Engineer: The target is Surfeit locus protein from Actinidia, possibly just one domain of it.

Target sequence: MGKKGVKGGGATNDKEGKNLLGQPSFKELENGRFKCVEMGHEVPYHAKDLYANPKHCRLGLIDAAVARNQPPLNMFLPNPLSSSKLICKLTGDTVNKSEEHIWKHINGKTFLQYVREKGS

Starting minibinder: MFYLTYEGKKYKIIVEETEGKMNVYFVYDENGKGIHVGVVKKTLSKKEVRKEVYKQLKEFLEEEKKKKLLQ

Here is the predicted structure of the unmutated complex.
Amino acid sequence: MGKKGVKGGGATNDKEGKNLLGQPSFKELENGRFKCVEMGHEVPYHAKDLYANPKHCRLGLIDAAVARNQPPLNMFLPNPLSSSKLICKLTGDTVNKSEEHIWKHINGKTFLQYVREKGS
Amino acid sequence: MFYLTYEGKKYKIIVEETEGKMNVYFVYDENGKGIHVGVVKKTLSKKEVRKEVYKQLKEFLEEEKKKKLLQ
């Protein structure tokens, strides 16, 4: 069990929310670099895979999804008192700004009960 | 995390470890906007990382100035 797995596209780790938002989107530029659509960084070709996993990329994807009202982040607002947290629109709970905590919240009993009560 | 100054502007640098031989670094401007990402070898000391990132950032910012002048 010491072998590191190769992590490809967004099919891996969906179970626990580790890649909930998938991969960053890129626009190819003239100089062979790529611009991250979500955060605006210019990224060289060889860094595209290295860029996608670090915490700061994952946080930027969350911020972009909240700003764009992208499901499942359409259920959350920025917390004005803490840049490391979100507020769930449905439950009022404060949730840590990470894909894993977001996933746990939207799969949690409290959240699902609210969804059942609002849905048909 | 560290800061660099170039031409009177301050940039925030965040270095994150990755698997393999390279670390990735993120550059943010004074407004918190991401502008550039690069890589540095894991074998570099902290002082060497700072120098290498400064070199790469300078090259990036100078190229951006050239692009704006030509538009």

Analyst: All structures and binding changes here are computed predictions, not observations.

Engineer: The first variant is Glu16→Pro, in the binder's second strand. The glutamate lies against target Pro54, Lys55 and His56, hydrogen-bonding to the backbone of the last two and to the His56 side chain. Is affinity expected to increase?

Analyst: No, essentially no change is expected, so the starting design remains the incumbent. Proline keeps only the Pro54 contact. Binder Tyr28 gains a hydrogen bond to target His56, which may offset the lost bonds.

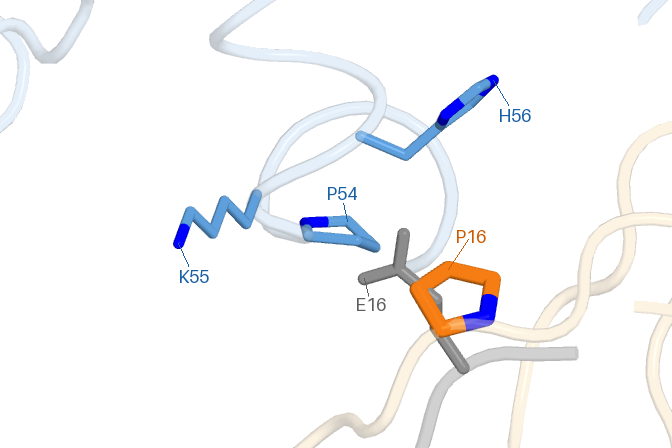
Glu16→Pro beside target Pro54, Lys55 and His56, with the old side chain gray, the new one orange and target residues blue. Only one of the repeated predictions is pictured each time, with dashes for its possible hydrogen bonds; some don't hold up in repeat predictions, and the text doesn't count them.

Engineer: Lys67, in the binder's helix, forms a salt bridge with target Glu42. Does Lys67→Arg hurt or help binding?

Analyst: It is predicted to help, and becomes the incumbent. The salt bridge persists, and arginine's broad guanidinium group may pair with the carboxylate more readily.

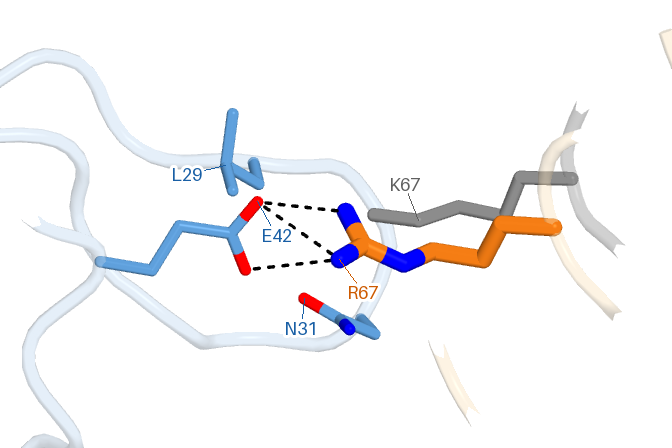
Lys67→Arg with target Leu29, Asn31 and Glu42.

Engineer: Judge Phe26→Tyr + Arg67→Gly. Phe26, in the binder's third strand, nestles among target His41, Tyr51, Pro54, His56 and Cys57, while Arg67 pairs with Glu42. Does binding drop?

Analyst: Yes, predicted binding drops, and the binder cannot be placed reliably. Glycine cannot form the salt bridge, and tyrosine's hydroxyl may fit the pocket poorly; either could be responsible.

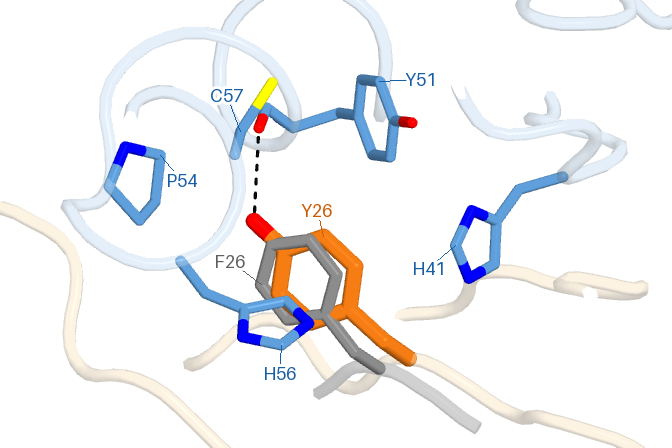
Phe26→Tyr with target His41, Tyr51, Pro54, His56 and Cys57.

Engineer: Gly34, in a binder loop, only grazes target Met39, Gly40 and His41. Does Gly34→Glu tighten or loosen the modelled complex?

Analyst: It loosens it greatly, leaving no dependable arrangement to inspect. Perhaps there is no room for a side chain, or the loop needs a backbone shape that favors glycine.

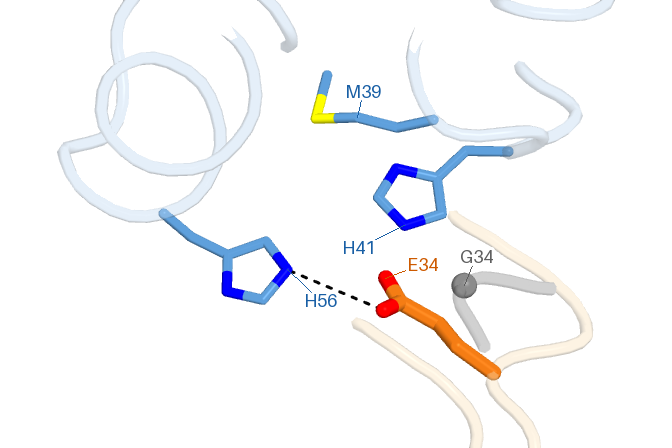
Gly34→Glu with target Met39, His41 and His56.

Engineer: Next is Glu16→Arg + Ile35→Phe. Binder Glu16 holds the target's Pro54–His56 stretch, and Ile35, in the fourth strand, makes a backbone hydrogen bond with target Glu42. Should affinity rise?

Analyst: No, a large decrease is expected, and the binding geometry is uncertain. Arginine could be repelled by target Lys55, or phenylalanine could disturb the strand pairing.

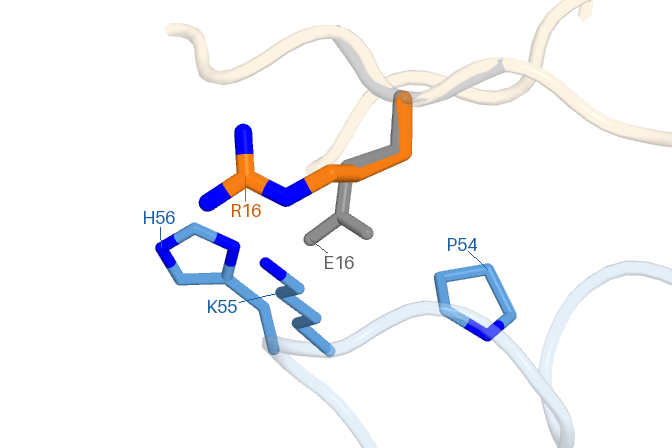
Glu16→Arg overlaid on the earlier design's pose, with target Pro54, Lys55 and His56.

Engineer: Glu16→His + Gly34→Met + Ile35→Asn alters the binder's contacts with the target's Pro54–His56 stretch, Met39–His41 stretch and Glu42 backbone, respectively. Does that hurt or help?

Analyst: It hurts in the prediction, with no trustworthy placement. Losing Gly34 is a suspect, given the glutamate result, but asparagine is also a poorer strand former than isoleucine.

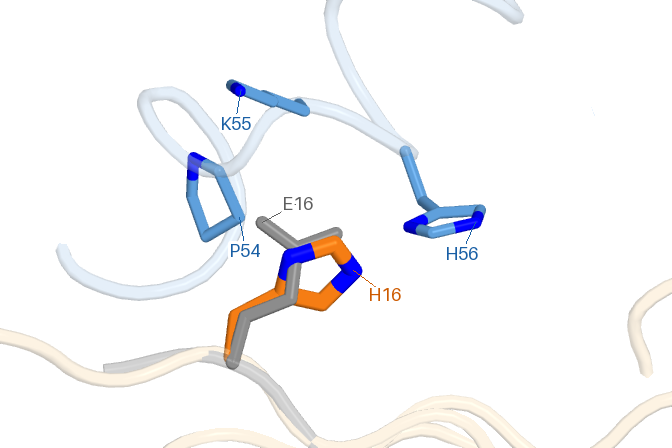
Glu16→His overlaid on the earlier design's pose, with target Pro54, Lys55 and His56.

Engineer: Consider Gly34→Leu + Val37→Ile + Phe60→Leu. Binder Gly34 skims target Met39–His41. Val37, in the fourth strand, touches target His41, Val43 and Tyr51 and pairs with the Glu42 backbone, while helix residue Phe60 rests against Glu42. Does binding fall?

Analyst: Yes, it is predicted to fall steeply, with the docking unresolved. The replacements at 37 and 60 look conservative, so I suspect position 34, though none is isolated.

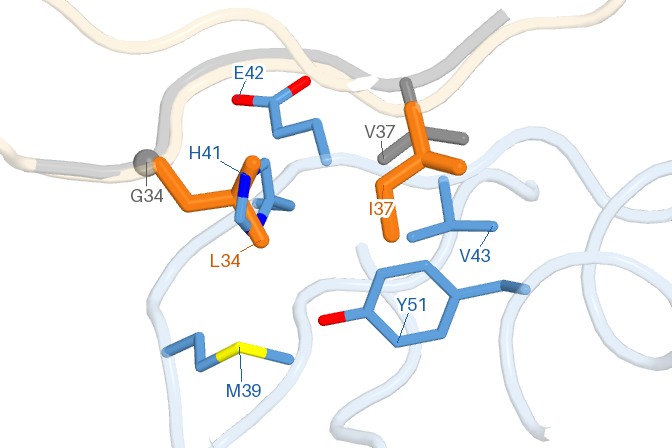
Val37→Ile and Gly34→Leu overlaid on the earlier design's pose, with target Met39, His41, Glu42, Val43 and Tyr51.

Engineer: Binder Val27, in the third strand, brushes target His41, and Val39, in the fourth, brushes target His46, Ala47 and Leu50. Does Val27→Ser + Val39→Tyr tighten or loosen the complex?

Analyst: The modelled complex loosens sharply and has no reliable geometry. Serine may weaken the binder's sheet, or tyrosine may crowd the target's helix.

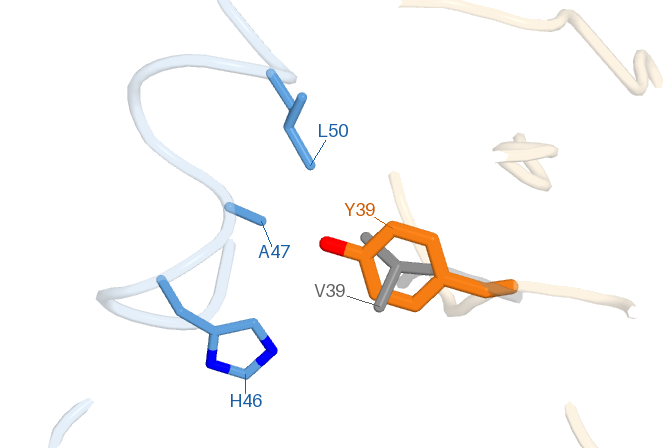
Val39→Tyr with target His46, Ala47 and Leu50.

Engineer: Binder His36, in the fourth strand, lightly touches target His41 and Glu42, and helix residue Glu64 sits near Glu42's like charge. Is His36→Phe + Glu64→Lys expected to increase affinity?

Analyst: Yes, an increase is expected, and this becomes the incumbent. Phe36 lies against target Glu42, Lys64 just reaches it, and binder Val27 gains a backbone hydrogen bond to target His41. Better packing and relief of repulsion are both plausible causes.

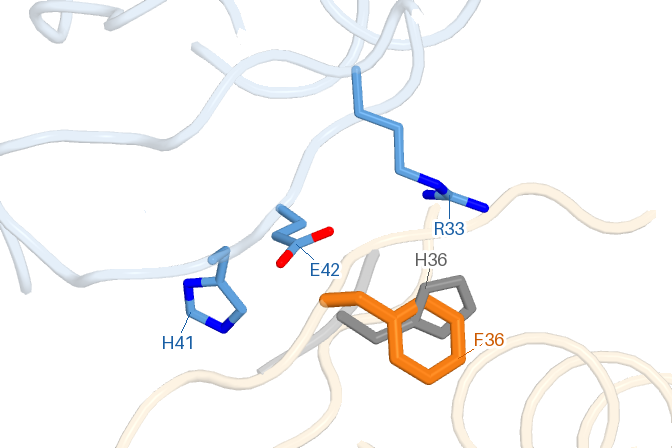
His36→Phe with target Arg33, His41 and Glu42.

Engineer: On this new incumbent, binder Gly34 still grazes target Met39, Gly40 and His41. Does Gly34→Glu hurt or help?

Analyst: It hurts badly in the prediction, and the binder's position is unclear. The changes around target Glu42 apparently do not make this loop more accommodating.

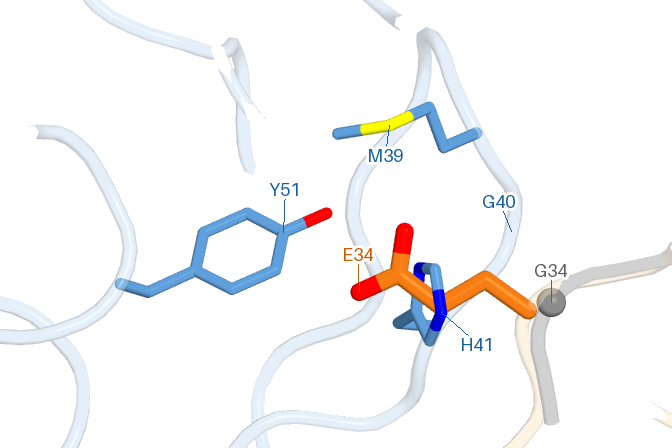
Gly34→Glu overlaid on the earlier design's pose, with target Met39, Gly40, His41 and Tyr51.

Engineer: Judge Glu16→Ser + Met22→Leu. Binder Glu16 still contacts target Pro54, Lys55 and His56, and Met22, in the third strand, hardly reaches target Leu50. Does binding drop?

Analyst: No, predicted binding climbs, giving a new incumbent. Ser16 keeps the Pro54 contact and the hydrogen bonds to the Lys55 and His56 backbone. Binder Leu22 and Val24 meet target Leu50 as Thr18 leaves it, Phe26 reaches target Met39, and Tyr28 hydrogen-bonds to target His56. A compact polar residue may let the surfaces settle together, but the leucine could equally deserve credit.

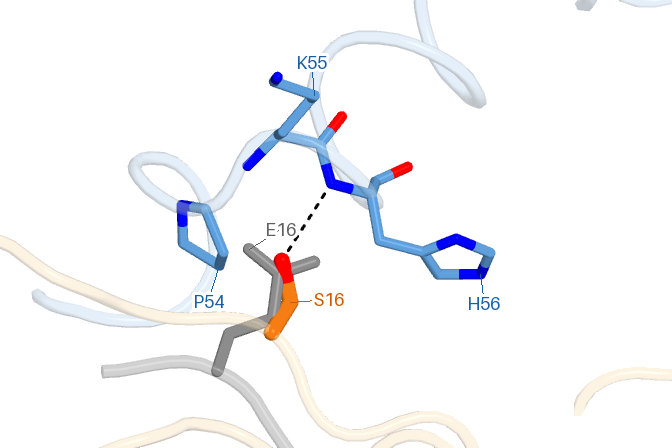
Glu16→Ser with target Pro54, Lys55 and His56.

Engineer: With those replacements in place, binder Gly34 retains its faint contact with target Met39–His41. Does Gly34→Glu tighten or loosen this complex?

Analyst: The modelled complex again loosens greatly, without a credible placement. The same result in three backgrounds suggests a local constraint of space or backbone shape.

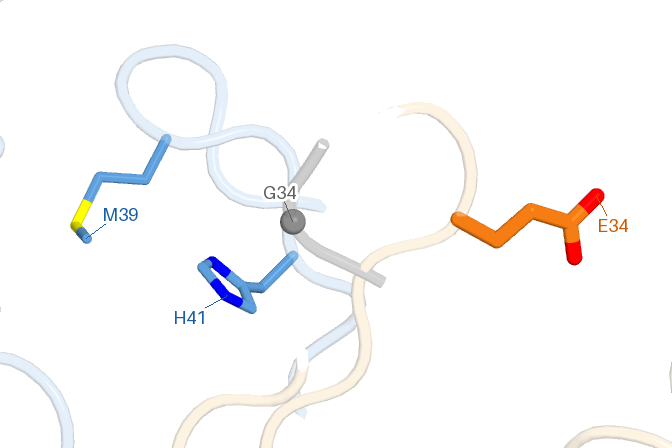
Gly34→Glu overlaid on the earlier design's pose, with target Met39 and His41.

Engineer: Binder Ser16 touches target Pro54 and bonds to the Lys55 and His56 backbone, whereas Asn23, in the third strand, has no consistent target contact. Should Ser16→Glu + Asn23→Ile raise affinity?

Analyst: No, a large decrease is expected. Glu16 keeps those bonds and touches all three residues, while Ile23 makes no steady contact. Binder Val24 loses target Pro54, and Thr18 regains target Leu50. These shifts hardly explain so large a loss, especially as earlier incumbents carry Glu16; Ile23 may act indirectly.

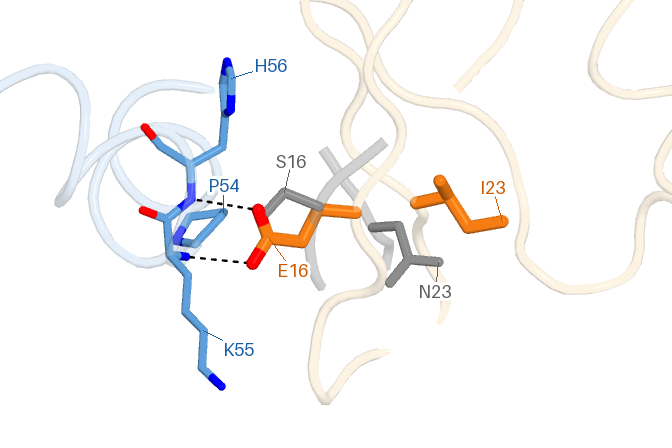
Ser16→Glu and Asn23→Ile with target Pro54, Lys55 and His56.

Engineer: Now Thr18→Ala + Lys21→His + Tyr25→Phe. Binder loop residue Thr18 leans on target Pro54; Lys21 in the loop and Tyr25 in the third strand have no lasting target contacts. Does this hurt or help?

Analyst: It is predicted to help, and becomes the incumbent. Ala18 only skims target Leu50 and Pro54, His21 and Phe25 still make no steady contact, and binder Leu22 loses its packing against Leu50. The contacts do not explain the gain.

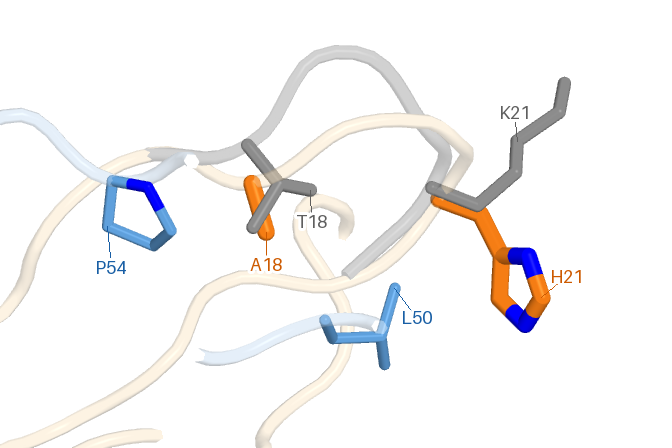
Thr18→Ala and Lys21→His with target Leu50 and Pro54.

Engineer: Binder Phe26 now touches target Met39, His41, Tyr51, Pro54, His56 and Cys57. With Phe26→Leu, does binding drop?

Analyst: Yes, predicted binding drops sharply. Leucine keeps only His41, Tyr51 and His56, and binder Tyr28 loses its hold on target His56. A new backbone hydrogen bond from binder Gly34 to target Met39 does not compensate. The flat aromatic ring probably fills this pocket as leucine cannot.

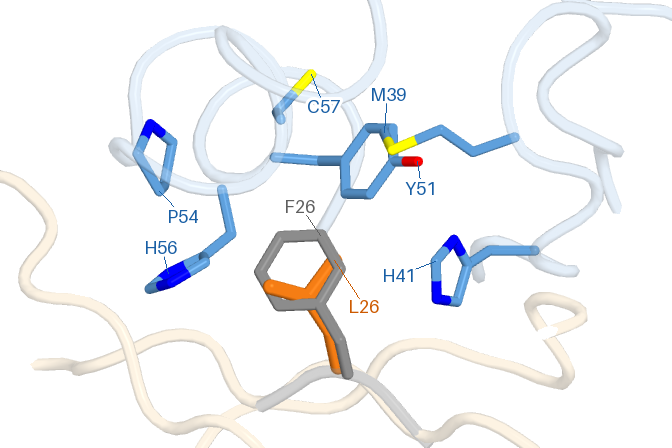
Phe26→Leu with target Met39, His41, Tyr51, Pro54, His56 and Cys57.

Engineer: Binder Ile35 and Val37 pair with the backbone of target Glu42, Phe36 lies against that residue, and Val37 also meets target His41, Val43 and Tyr51. Does Ile35→Lys + Phe36→Ser + Val37→Arg tighten or loosen the complex?

Analyst: It loosens the modelled complex severely, leaving the docking uncertain. Positive charges might seem suited to Glu42, but this strand probably depends on hydrophobic, strand-favoring side chains, and all three are lost together.

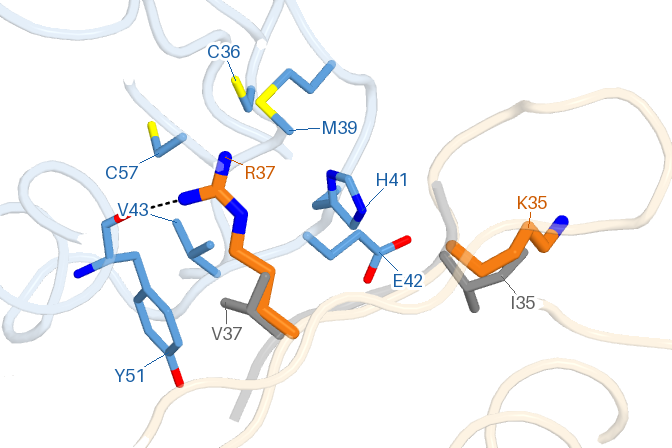
Val37→Arg and Ile35→Lys with target residues including His41, Glu42, Val43 and Tyr51.

Engineer: Binder Ala18 skims target Leu50 and Pro54, Phe26 occupies the pocket around target Tyr51 and His56, and Phe60 rests on target Glu42. Is Ala18→Lys + Phe26→Leu + Phe60→Leu expected to increase affinity?

Analyst: No, a large decrease is expected, with no reliable placement. Phe26→Leu is costly by itself and could account for this, so we learn little about the other two.

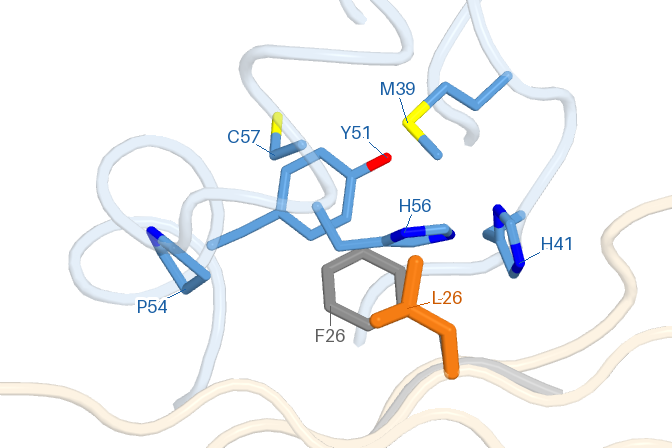
Phe26→Leu overlaid on the earlier design's pose, with target Met39, His41, Tyr51, Pro54, His56 and Cys57.

Engineer: Tyr28, in the binder's third strand, lies against target His41 and His56 and hydrogen-bonds to His56. Does Tyr28→Leu hurt or help?

Analyst: It hurts greatly in the prediction, and no dependable pose emerges. Leucine lacks both the ring and the hydroxyl, either of which may matter beside these histidines.

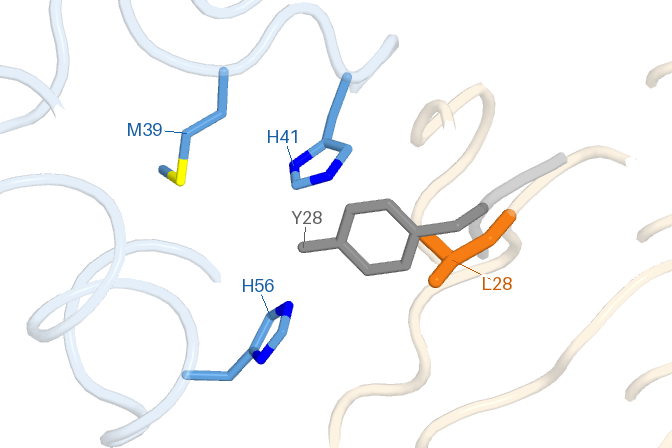
Tyr28→Leu with target Met39, His41 and His56.

Engineer: Which design is best overall?

Analyst: The incumbent carrying Glu16→Ser + Thr18→Ala + Lys21→His + Met22→Leu + Tyr25→Phe + His36→Phe + Glu64→Lys + Lys67→Arg. It is predicted to bind far better than the start, and its interface is modelled with confidence.

Final sequence: MFYLTYEGKKYKIIVSEAEGHLNVFFVYDENGKGIFVGVVKKTLSKKEVRKEVYKQLKEFLEEKKKRKLLQ

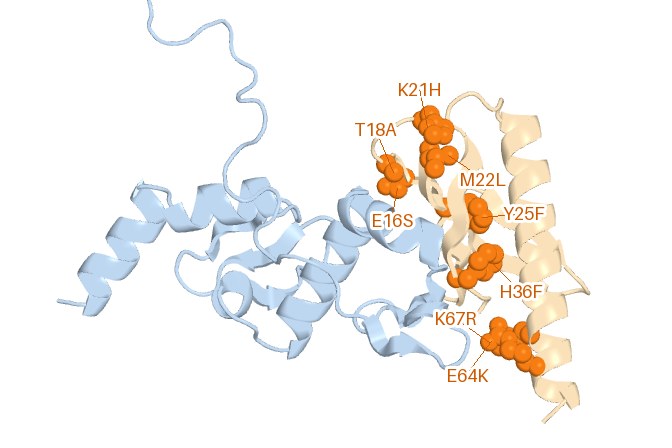
The whole final complex, with the target pale blue, the binder pale orange and side chains that differ from the start as orange spheres.

Engineer: What does this target want from a binder?

Analyst: The predictions favor an aromatic center: binder Phe26 in the pocket of target Met39, His41, Tyr51, Pro54, His56 and Cys57, with Tyr28 against both histidines. Binder Ile14 and Val24 add hydrophobic contacts with target His56 and with Leu50 and Pro54, respectively. Small, polar Ser16 suits the target's Lys55–His56 backbone, although proline is tolerated there in the starting design.

They also favor keeping binder Ile35 and Val37 paired with the backbone of target Glu42, and Val27 bonded to target His41. Around the Glu42 side chain, the preferred arrangement has binder Phe36 and Phe60 for packing, Arg67 for a salt bridge and no acid at 64, though only the arginine's benefit is isolated.

The clearest things to avoid in the binder are leucine at 26 or 28 and glutamate at 34, where every variant lacking the glycine fares worse. Making positions 35–37 polar or charged together is also strongly disfavored.